# Designing a minibinder against RimP

The target was the ribosome maturation factor RimP C-terminal domain-containing protein from Aneurinibacillus migulanus.

Target sequence: MGFKKAHMNRMSSVFQSHIGKNVKIKTKDRKIHEGYIEKIDNENVYVAVPRTKKAEKKIKTNGNRFRRRHFTSTVVPLTSIGAFWLD

Starting binder: SDEELKKAVRKIVRKALKRVSSYDPEEVTKQVIKQVVKEFMKRSDVTESDLVIIFNVIMEEISKYFGKQMLAPDDFEEALEENS

The predicted pose of the binder on its target:
Amino acid sequence: MGFKKAHMNRMSSVFQSHIGKNVKIKTKDRKIHEGYIEKIDNENVYVAVPRTKKAEKKIKTNGNRFRRRHFTSTVVPLTSIGAFWLD
Amino acid sequence: SDEELKKAVRKIVRKALKRVSSYDPEEVTKQVIKQVVKEFMKRSDVTESDLVIIFNVIMEEISKYFGKQMLAPDDFEEALEENS
């Protein structure tokens, strides 16, 4: 088994066992994705990135509204990952 | 054997970690990977399965050192290219 295949398999296994955990992913183009692992499939890991906003001041109070949290779901191709760190 | 290789890699990684002067996990990881790969690529009998073992043990030891799980396959591939 070649090295590229071996580390892809290990990376996939680690992500699967850490769904819901914090991750920092550095892609090969040096972009950083930091958030929670939502899910993984054969091609991608899906990271929920919380919005980096100050405390929300726009809570809607129209009686039957519930407070919302906003996350941006980011799709990260497994082949694009150069490094990652989990807590 | 695989266990003998693992022991040798652990020893070299731990020695390399004692020599680093940086506190940046990304820089330490790159430096340690580079040093360990350089040591093993001097040998004429390193197989692809050996490389998988070497990579896994390096990442395991660095992860222990920083107390967080991490993988840096790009740094390992770069080190291999520099020593091929």
């Amino acid at each position: 088994m070649g090295f590229k295949k071996a580390h892809m398999n290990r990376m996939s296994s680690v992500f699967q066992s850490h769904i819901g955990k914090n991750v920092k992913i550095k892609t090969k183009d040096r972009k950083i994705h930091e958030g929670y692992i939502e899910k993984i499939d054969n091609e991608n890991v899906y990271v929920a990135v919380p919005r980096t906003k100050k405390a929300e001041k726009k809570i809607k109070t129209n009686g039957n509204r519930f407070r919302r949290r906003h996350f941006t779901s980011t799709v990260v191709p497994l082949t694009s990952i150069g490094a990652f760190w989990l807590d | 054997s695989d266990e003998e290789l693992k022991k040798a890699v652990r020893k070299i990684v731990r020695k390399a970690l004692k020599r680093v002067s940086s506190y940046d996990p990304e820089e330490v990881t790159k430096q340690v990977i580079k040093q360990v790969v350089k040591e093993f690529m001097k040998r004429s009998d390193v197989t692809e399965s050996d490389l998988v073992i070497i990579f896994n043990v390096i990442m395991e030891e660095i992860s222990k050192y920083f107390g967080k799980q991490m993988l840096a396959p790009d740094d390992f591939e770069e080190a291999l290219e520099e020593n091929s």

All structures and binding outcomes here were computed from models of the complex, not measured.

## The binder's loop and flanking helices

The first mutant, K68->S + Q69->P + L71->S, changed the binder loop between helices 3 and 4. The old residues had no assignable contacts, since the starting design could not be docked reliably. Predicted binding was reduced, and the placement remained uncertain.

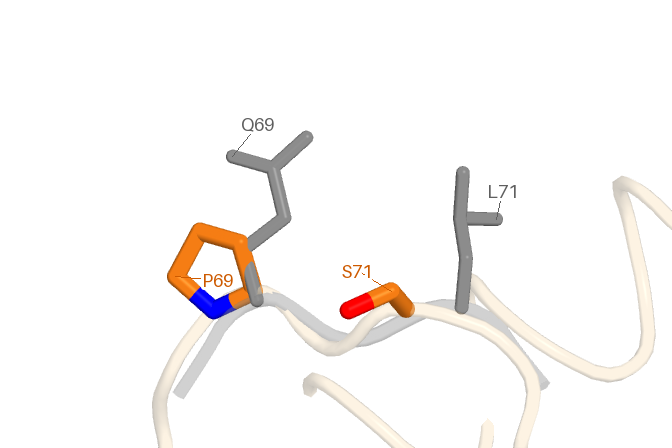
L71->S and Q69->P, with the old binder overlaid on the new pose, old side chains gray and new ones orange; target residues, blue elsewhere, are too distant to appear. Only one of the repeated predictions is pictured each time, with dashes for its possible hydrogen bonds; the text counts only contacts that most of the models share.

N56->W + E77->N altered helices 3 and 4 of the starting design, again at positions without known partners. The pair reduced predicted binding and yielded no trustworthy complex to explain why.

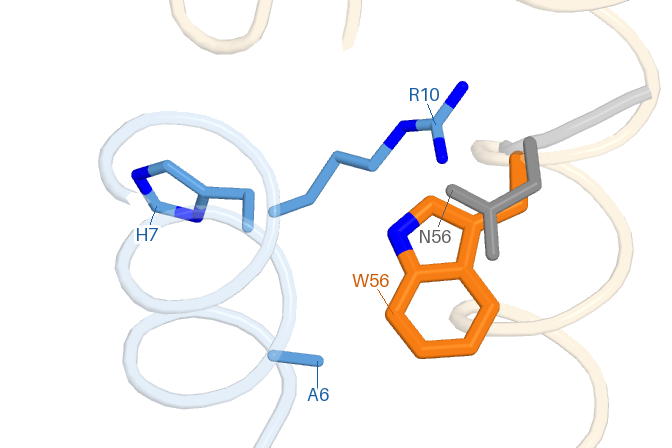
N56->W with target A6, H7 and R10.

F55->W enlarged an aromatic residue in helix 3 whose contacts were likewise undefined. Predicted binding was reduced, with the binder still unsettled.

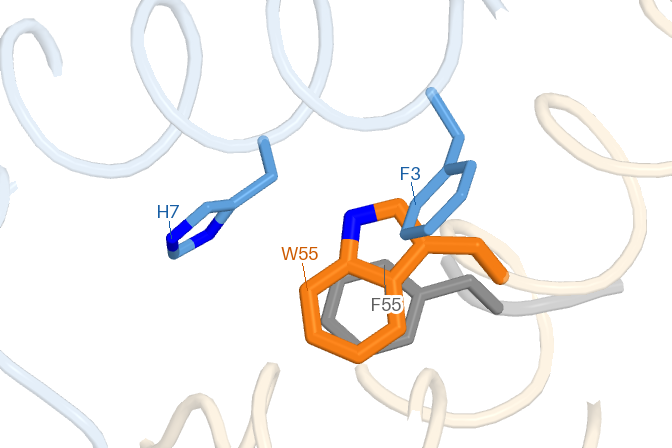
F55->W with target F3 and H7.

P73->D exchanged a helix 4 proline, also without defined contacts, for an acid. This reduced predicted binding and gave no dependable pose, so the starting design remained the parent sequence.

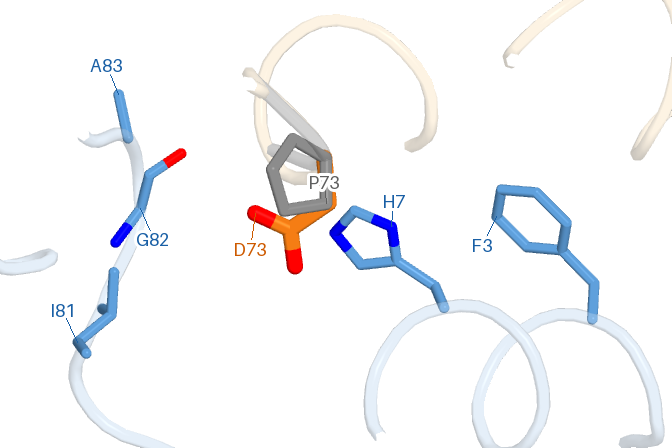
P73->D with target F3, H7, I81, G82 and A83.

P25->K + S49->D + Q69->P changed helix 2, helix 3 and the loop, none of which had an established target partner. Predicted binding improved, and this mutant became the parent sequence. A defined complex emerged: K25 lay against target W85, while P69 touched target V14 and L86 and formed a backbone hydrogen bond with L86. D49 found no lasting partner. Proline may have stiffened the loop, and removing P25 may have freed helix 2 to adjust. No swap could be credited alone, however, and P69 had not sufficed in the first mutant.

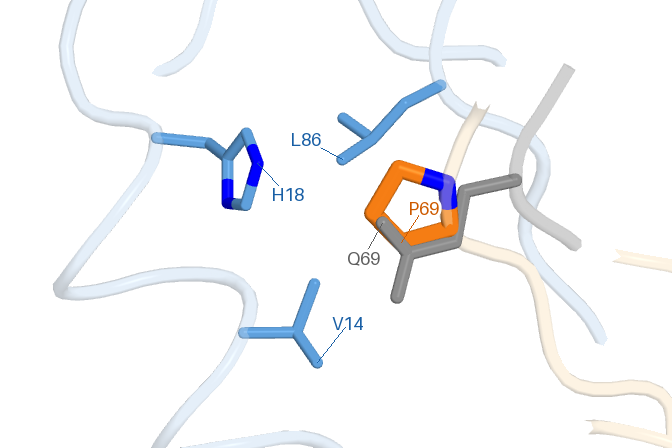
Q69->P with target V14, H18 and L86.

## Around target F3 and G82

V52->G removed a helix 3 side chain that rested on target F3. Predicted binding was essentially unchanged, and the swap was not kept. G52 only grazed target G2, F3 and A6, and binder N56 lost its hydrogen bond to target R10, suggesting that neither lost contact was crucial.

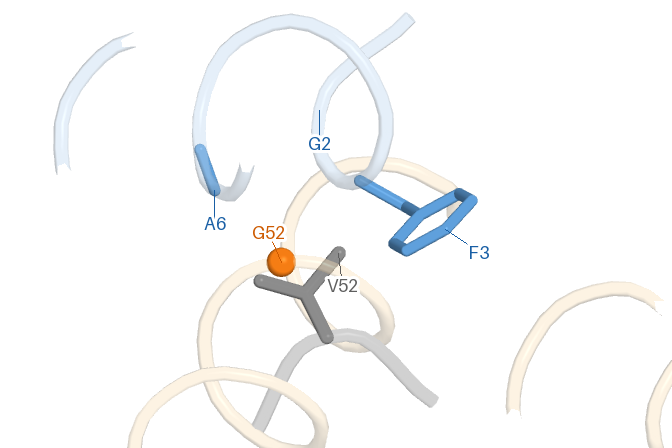
V52->G with target G2, F3 and A6.

D74->G replaced a helix 4 aspartate that formed a salt bridge with target K28 and both touched and backbone-bonded to target G82. Predicted binding improved, so G74 entered the parent sequence. The salt bridge was gone, but the glycine backbone bonded to both I81 and G82 of the target. Binder L51, A72 and P73 gained contacts with target F3, A83 and M11, respectively, while P73 left target G82 and E77 left target F3. Glycine's small size and flexibility probably let the backbones fit better, which can outweigh an exposed charge pair.

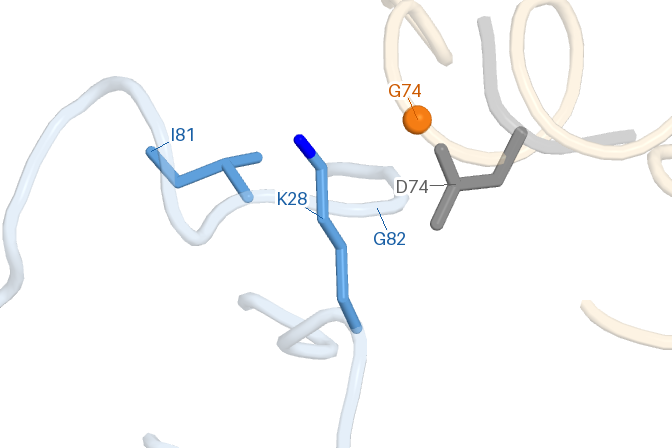
D74->G with target K28, I81 and G82.

E48->I made a helix 3 position hydrophobic where glutamate had brushed target M1, G2 and F3. Predicted binding was reduced. I48 only skimmed F3; binder E77 reached target K4, and V52 lost target A6. The isoleucine may have found too little to bury itself against, though these contacts offered no firm explanation.

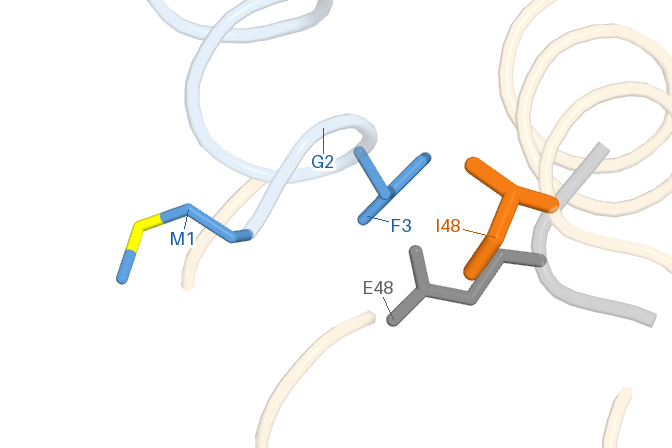
E48->I with target M1, G2 and F3.

G74->L put a bulky side chain on the glycine whose backbone bonded to target I81 and G82. The swap reduced predicted binding. Leucine touched target K28 and G82 but lost the I81 bond. Binder E26 gained a salt bridge to target K26, and P73 and E77 regained their earlier contacts, while the L51 and A72 contacts and a hydrogen bond from binder T29 to target W85 disappeared. Leucine thus resembled aspartate, suggesting that size mattered more than charge here.

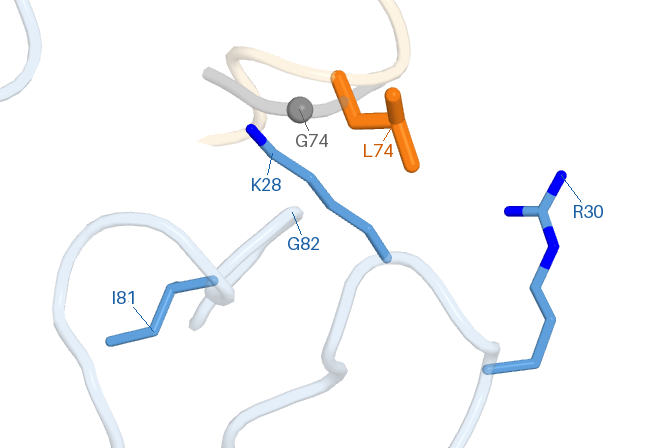
G74->L with target K28, R30, I81 and G82.

## Along the target strand from G82 to L86

K68->S + P73->G replaced a loop lysine that touched target L86 and formed a salt bridge with target D87, and a helix 4 proline that sat against target H7 and M11. Predicted binding improved greatly, and both swaps were carried forward. S68 hydrogen-bonded to the L86 backbone, while the G73 backbone bonded to H7 and G82. Binder F66 gained target W85, F55 gained target A6, and V52 shifted from A6 to target G2; the L51 contact with target F3 and the G74 bond to target I81 were lost. Unlike proline, glycine has a backbone NH to donate, so closer pairing with the strand was a plausible cause, although the two swaps' shares remained unknown.

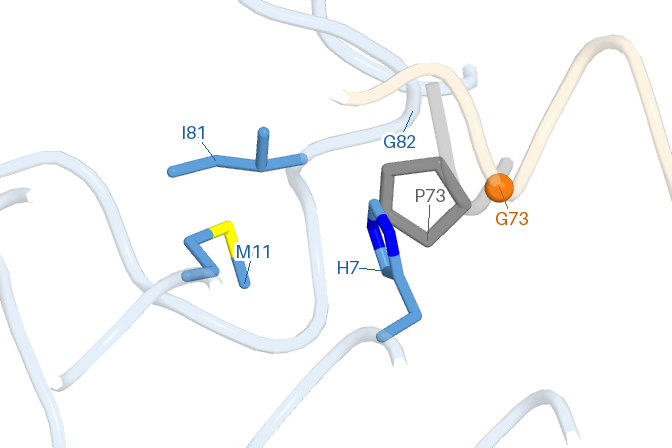
P73->G with target H7, M11, I81 and G82.

E26->M + E48->R + F76->M changed three helices. Binder E26 had paired with target K24 and K26 and touched W85, E48 had no persistent contact, and F76 had leaned on target F3. Predicted binding was sharply reduced, and the complex could no longer be placed reliably. Losing the salt bridges or the aromatic contact could have been responsible, but the combination hid which swap mattered.

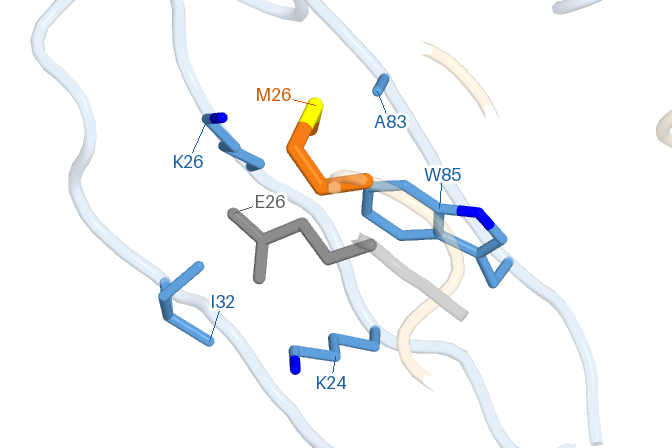
E26->M, overlaid on the parent's pose, with target K24, K26, I32, A83 and W85.

M70->W enlarged a loop residue that lay on target W85. A large reduction in predicted binding followed. W70 still touched W85, but binder T29 lost both its hydrogen bond and its packing there, and F55 gave way to V52 at target A6. The rigid indole probably crowded a site that flexible methionine could share with its neighbors.

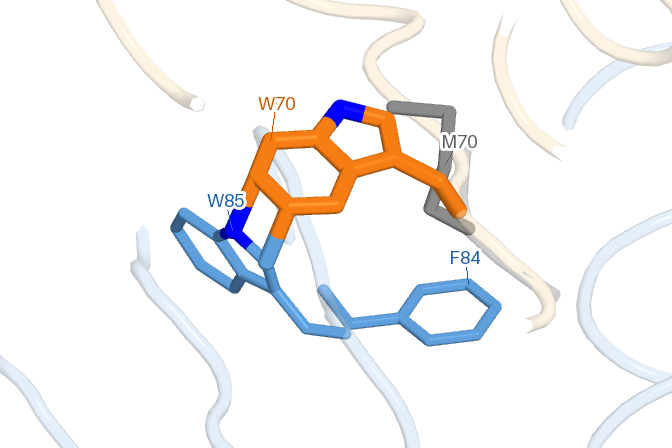
M70->W with target F84 and W85.

## Between the target's helix and strands

E48->Q + M59->Y changed two helix 3 residues: E48 had no regular partner, and M59 lightly touched target R10. Together they reduced predicted binding. Y59 lay against R10 and Q48 grazed target M1 and G2, so the contacts did not explain the loss.

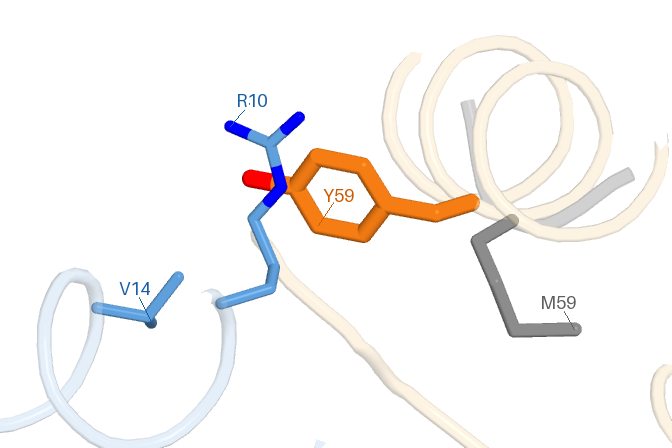
M59->Y with target R10 and V14.

D75->K reversed the charge of a helix 4 residue in faint contact with target K26 and G82. Predicted binding stayed about the same, and D75 was retained. K75 reached target W85 but approached the like-charged K26, and binder E26 lost its salt bridge to target K24. The added packing may have offset the poorer electrostatics.

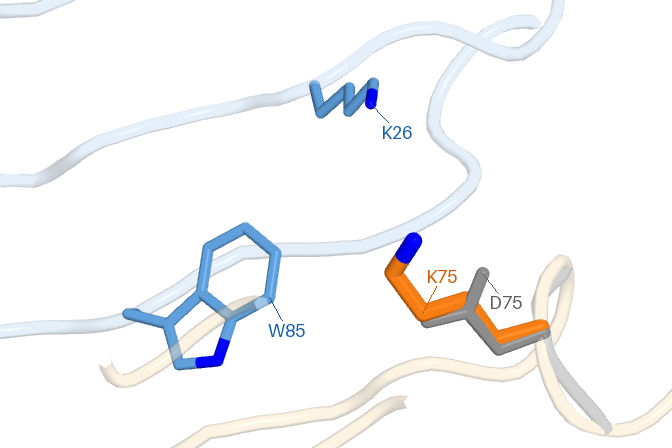
D75->K with target K26 and W85.

E26->Y + N56->Q + L71->Q replaced three contacting residues. E26 had formed salt bridges with target K24 and K26 and touched W85, and N56 had hydrogen-bonded to target R10. In the loop, L71 had nestled among target H7, R10, M11 and F84, with a backbone bond to F84. Predicted binding was reduced. Y26 lay on target K26, I32 and W85, Q56 had no stable partner, and Q71 kept only R10 and F84. Binder D75 gained a backbone bond to target G82, but T29 lost its W85 bond, and V52 and F55 lost contacts with the target helix. Binder K25 and K30 also neared target K24 and R30, so removing an acid may have exposed repulsion, though no swap was isolated.

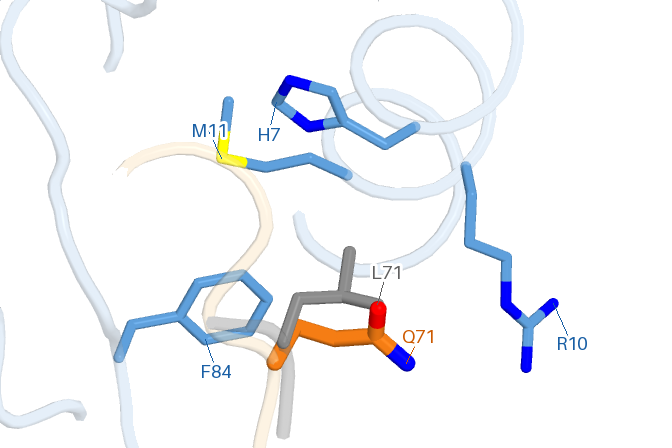
L71->Q with target H7, R10, M11 and F84.

L71->S alone shrank that same leucine, which touched target H7, R10, M11 and F84. This improved predicted binding and gave a new parent sequence. S71 gave up M11 but hydrogen-bonded to H7, keeping the R10 contact and the F84 backbone bond. Binder M59 and S63 gained hydrogen bonds to R10 as N56 lost its own. A short polar side chain apparently reached H7, as glutamine had not, while leaving R10 room to engage helix 3. The same swap had been in the first mutant, so its value probably depended on the surrounding sequence.

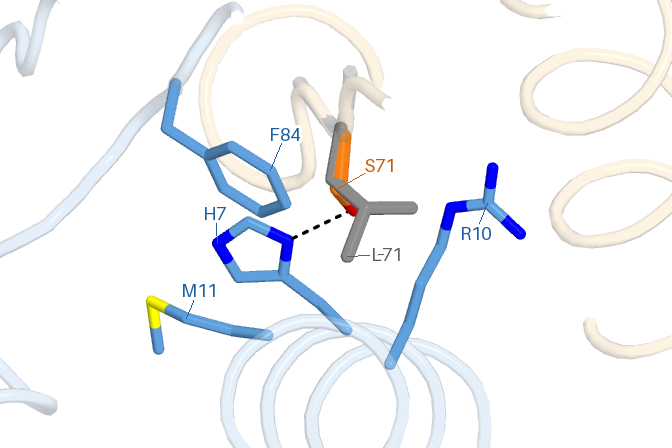
L71->S with target H7, R10, M11 and F84.

## Facing the target's N-terminal helix

L51->K added charge at a helix 3 position that only brushed target F3. Predicted binding was effectively unchanged, and L51 stayed. Lysine made the same marginal contact, as might be expected at the rim of an interface.

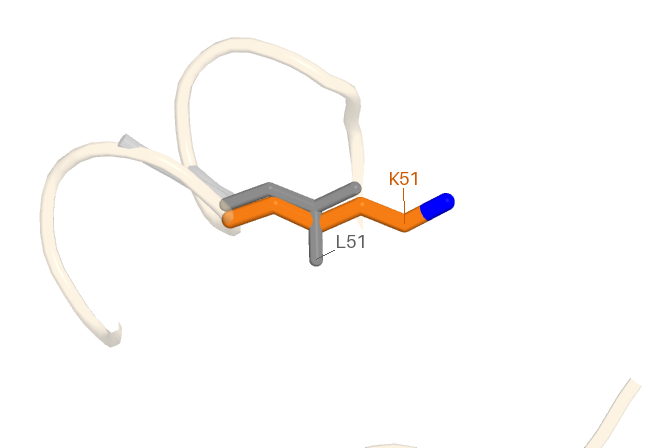
L51->K, with no target residue near enough to be drawn.

F55->P replaced the helix 3 ring that lay across target F3, A6 and H7. Predicted binding was greatly reduced, and no reliable pose remained. Proline probably both emptied this contact and distorted the helix.

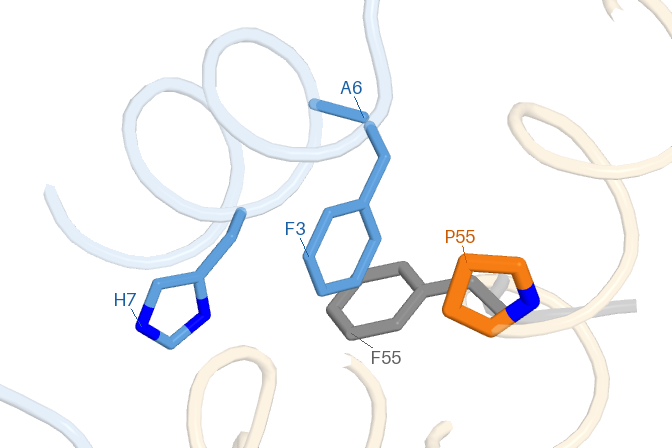
F55->P with target F3, A6 and H7.

M59->R + S63->A + G73->F changed both helix 3 residues that hydrogen-bonded to target R10, plus the glycine bonded to target H7 and G82. The mutant showed steeply reduced predicted binding. R59 put positive charge beside R10, and A63 lost its bond. F73 touched target F3, K4 and H7 and kept the G82 bond, but lost the one to H7. Binder F55 lost target A6 and H7, and V52 moved from target G2 to F3. Repulsion, lost hydrogen bonds and crowding could each have contributed.

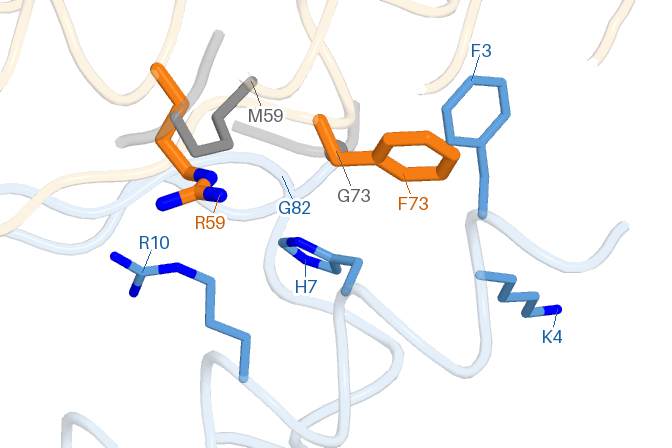
G73->F and M59->R with target F3, K4, H7, R10 and G82.

## What RimP wants from a binder

The best design carried P25->K + S49->D + K68->S + Q69->P + L71->S + P73->G + D74->G. Its predicted binding was greatly improved over the start, with a confidently modelled interface.

Final binder: SDEELKKAVRKIVRKALKRVSSYDKEEVTKQVIKQVVKEFMKRSDVTEDDLVIIFNVIMEEISKYFGSPMSAGGDFEEALEENS

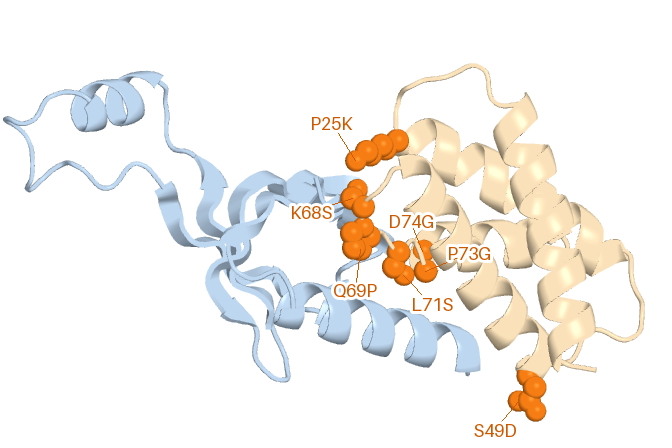
The final complex, with the target pale blue, the binder pale orange and side chains that differ from the start as orange spheres.

The predictions favored a binder backbone running closely along the target strand, with S68 and P69 bonding to target L86, S71 to F84, and G73 and G74 to G82. Small side chains suited this stretch: single swaps supported serine at 71 and glycine at 74, while the evidence for 68, 69 and 73 came from combinations.

On either side, the models favored close packing. Binder F55, F76, E77 and L80 covered target F3, while K25, E26, T29, F66 and a flexible M70 surrounded target W85. Uncharged hydrogen-bonding groups served target H7 and R10, through the S71 and S63 side chains and the backbones of M59, M70 and G73. Binder acids E26, E77 and E78 met target K24, K4 and R30, respectively. Positions 51, 52 and 75 tolerated the swaps tried.

The predictions disfavored bulk at binder position 74, tryptophan at 70, proline at 55 and isoleucine at 48. Less certainly, because these came in combinations, they argued against a large residue at 73, positive charge beside target R10 and removing the acid at binder position 26.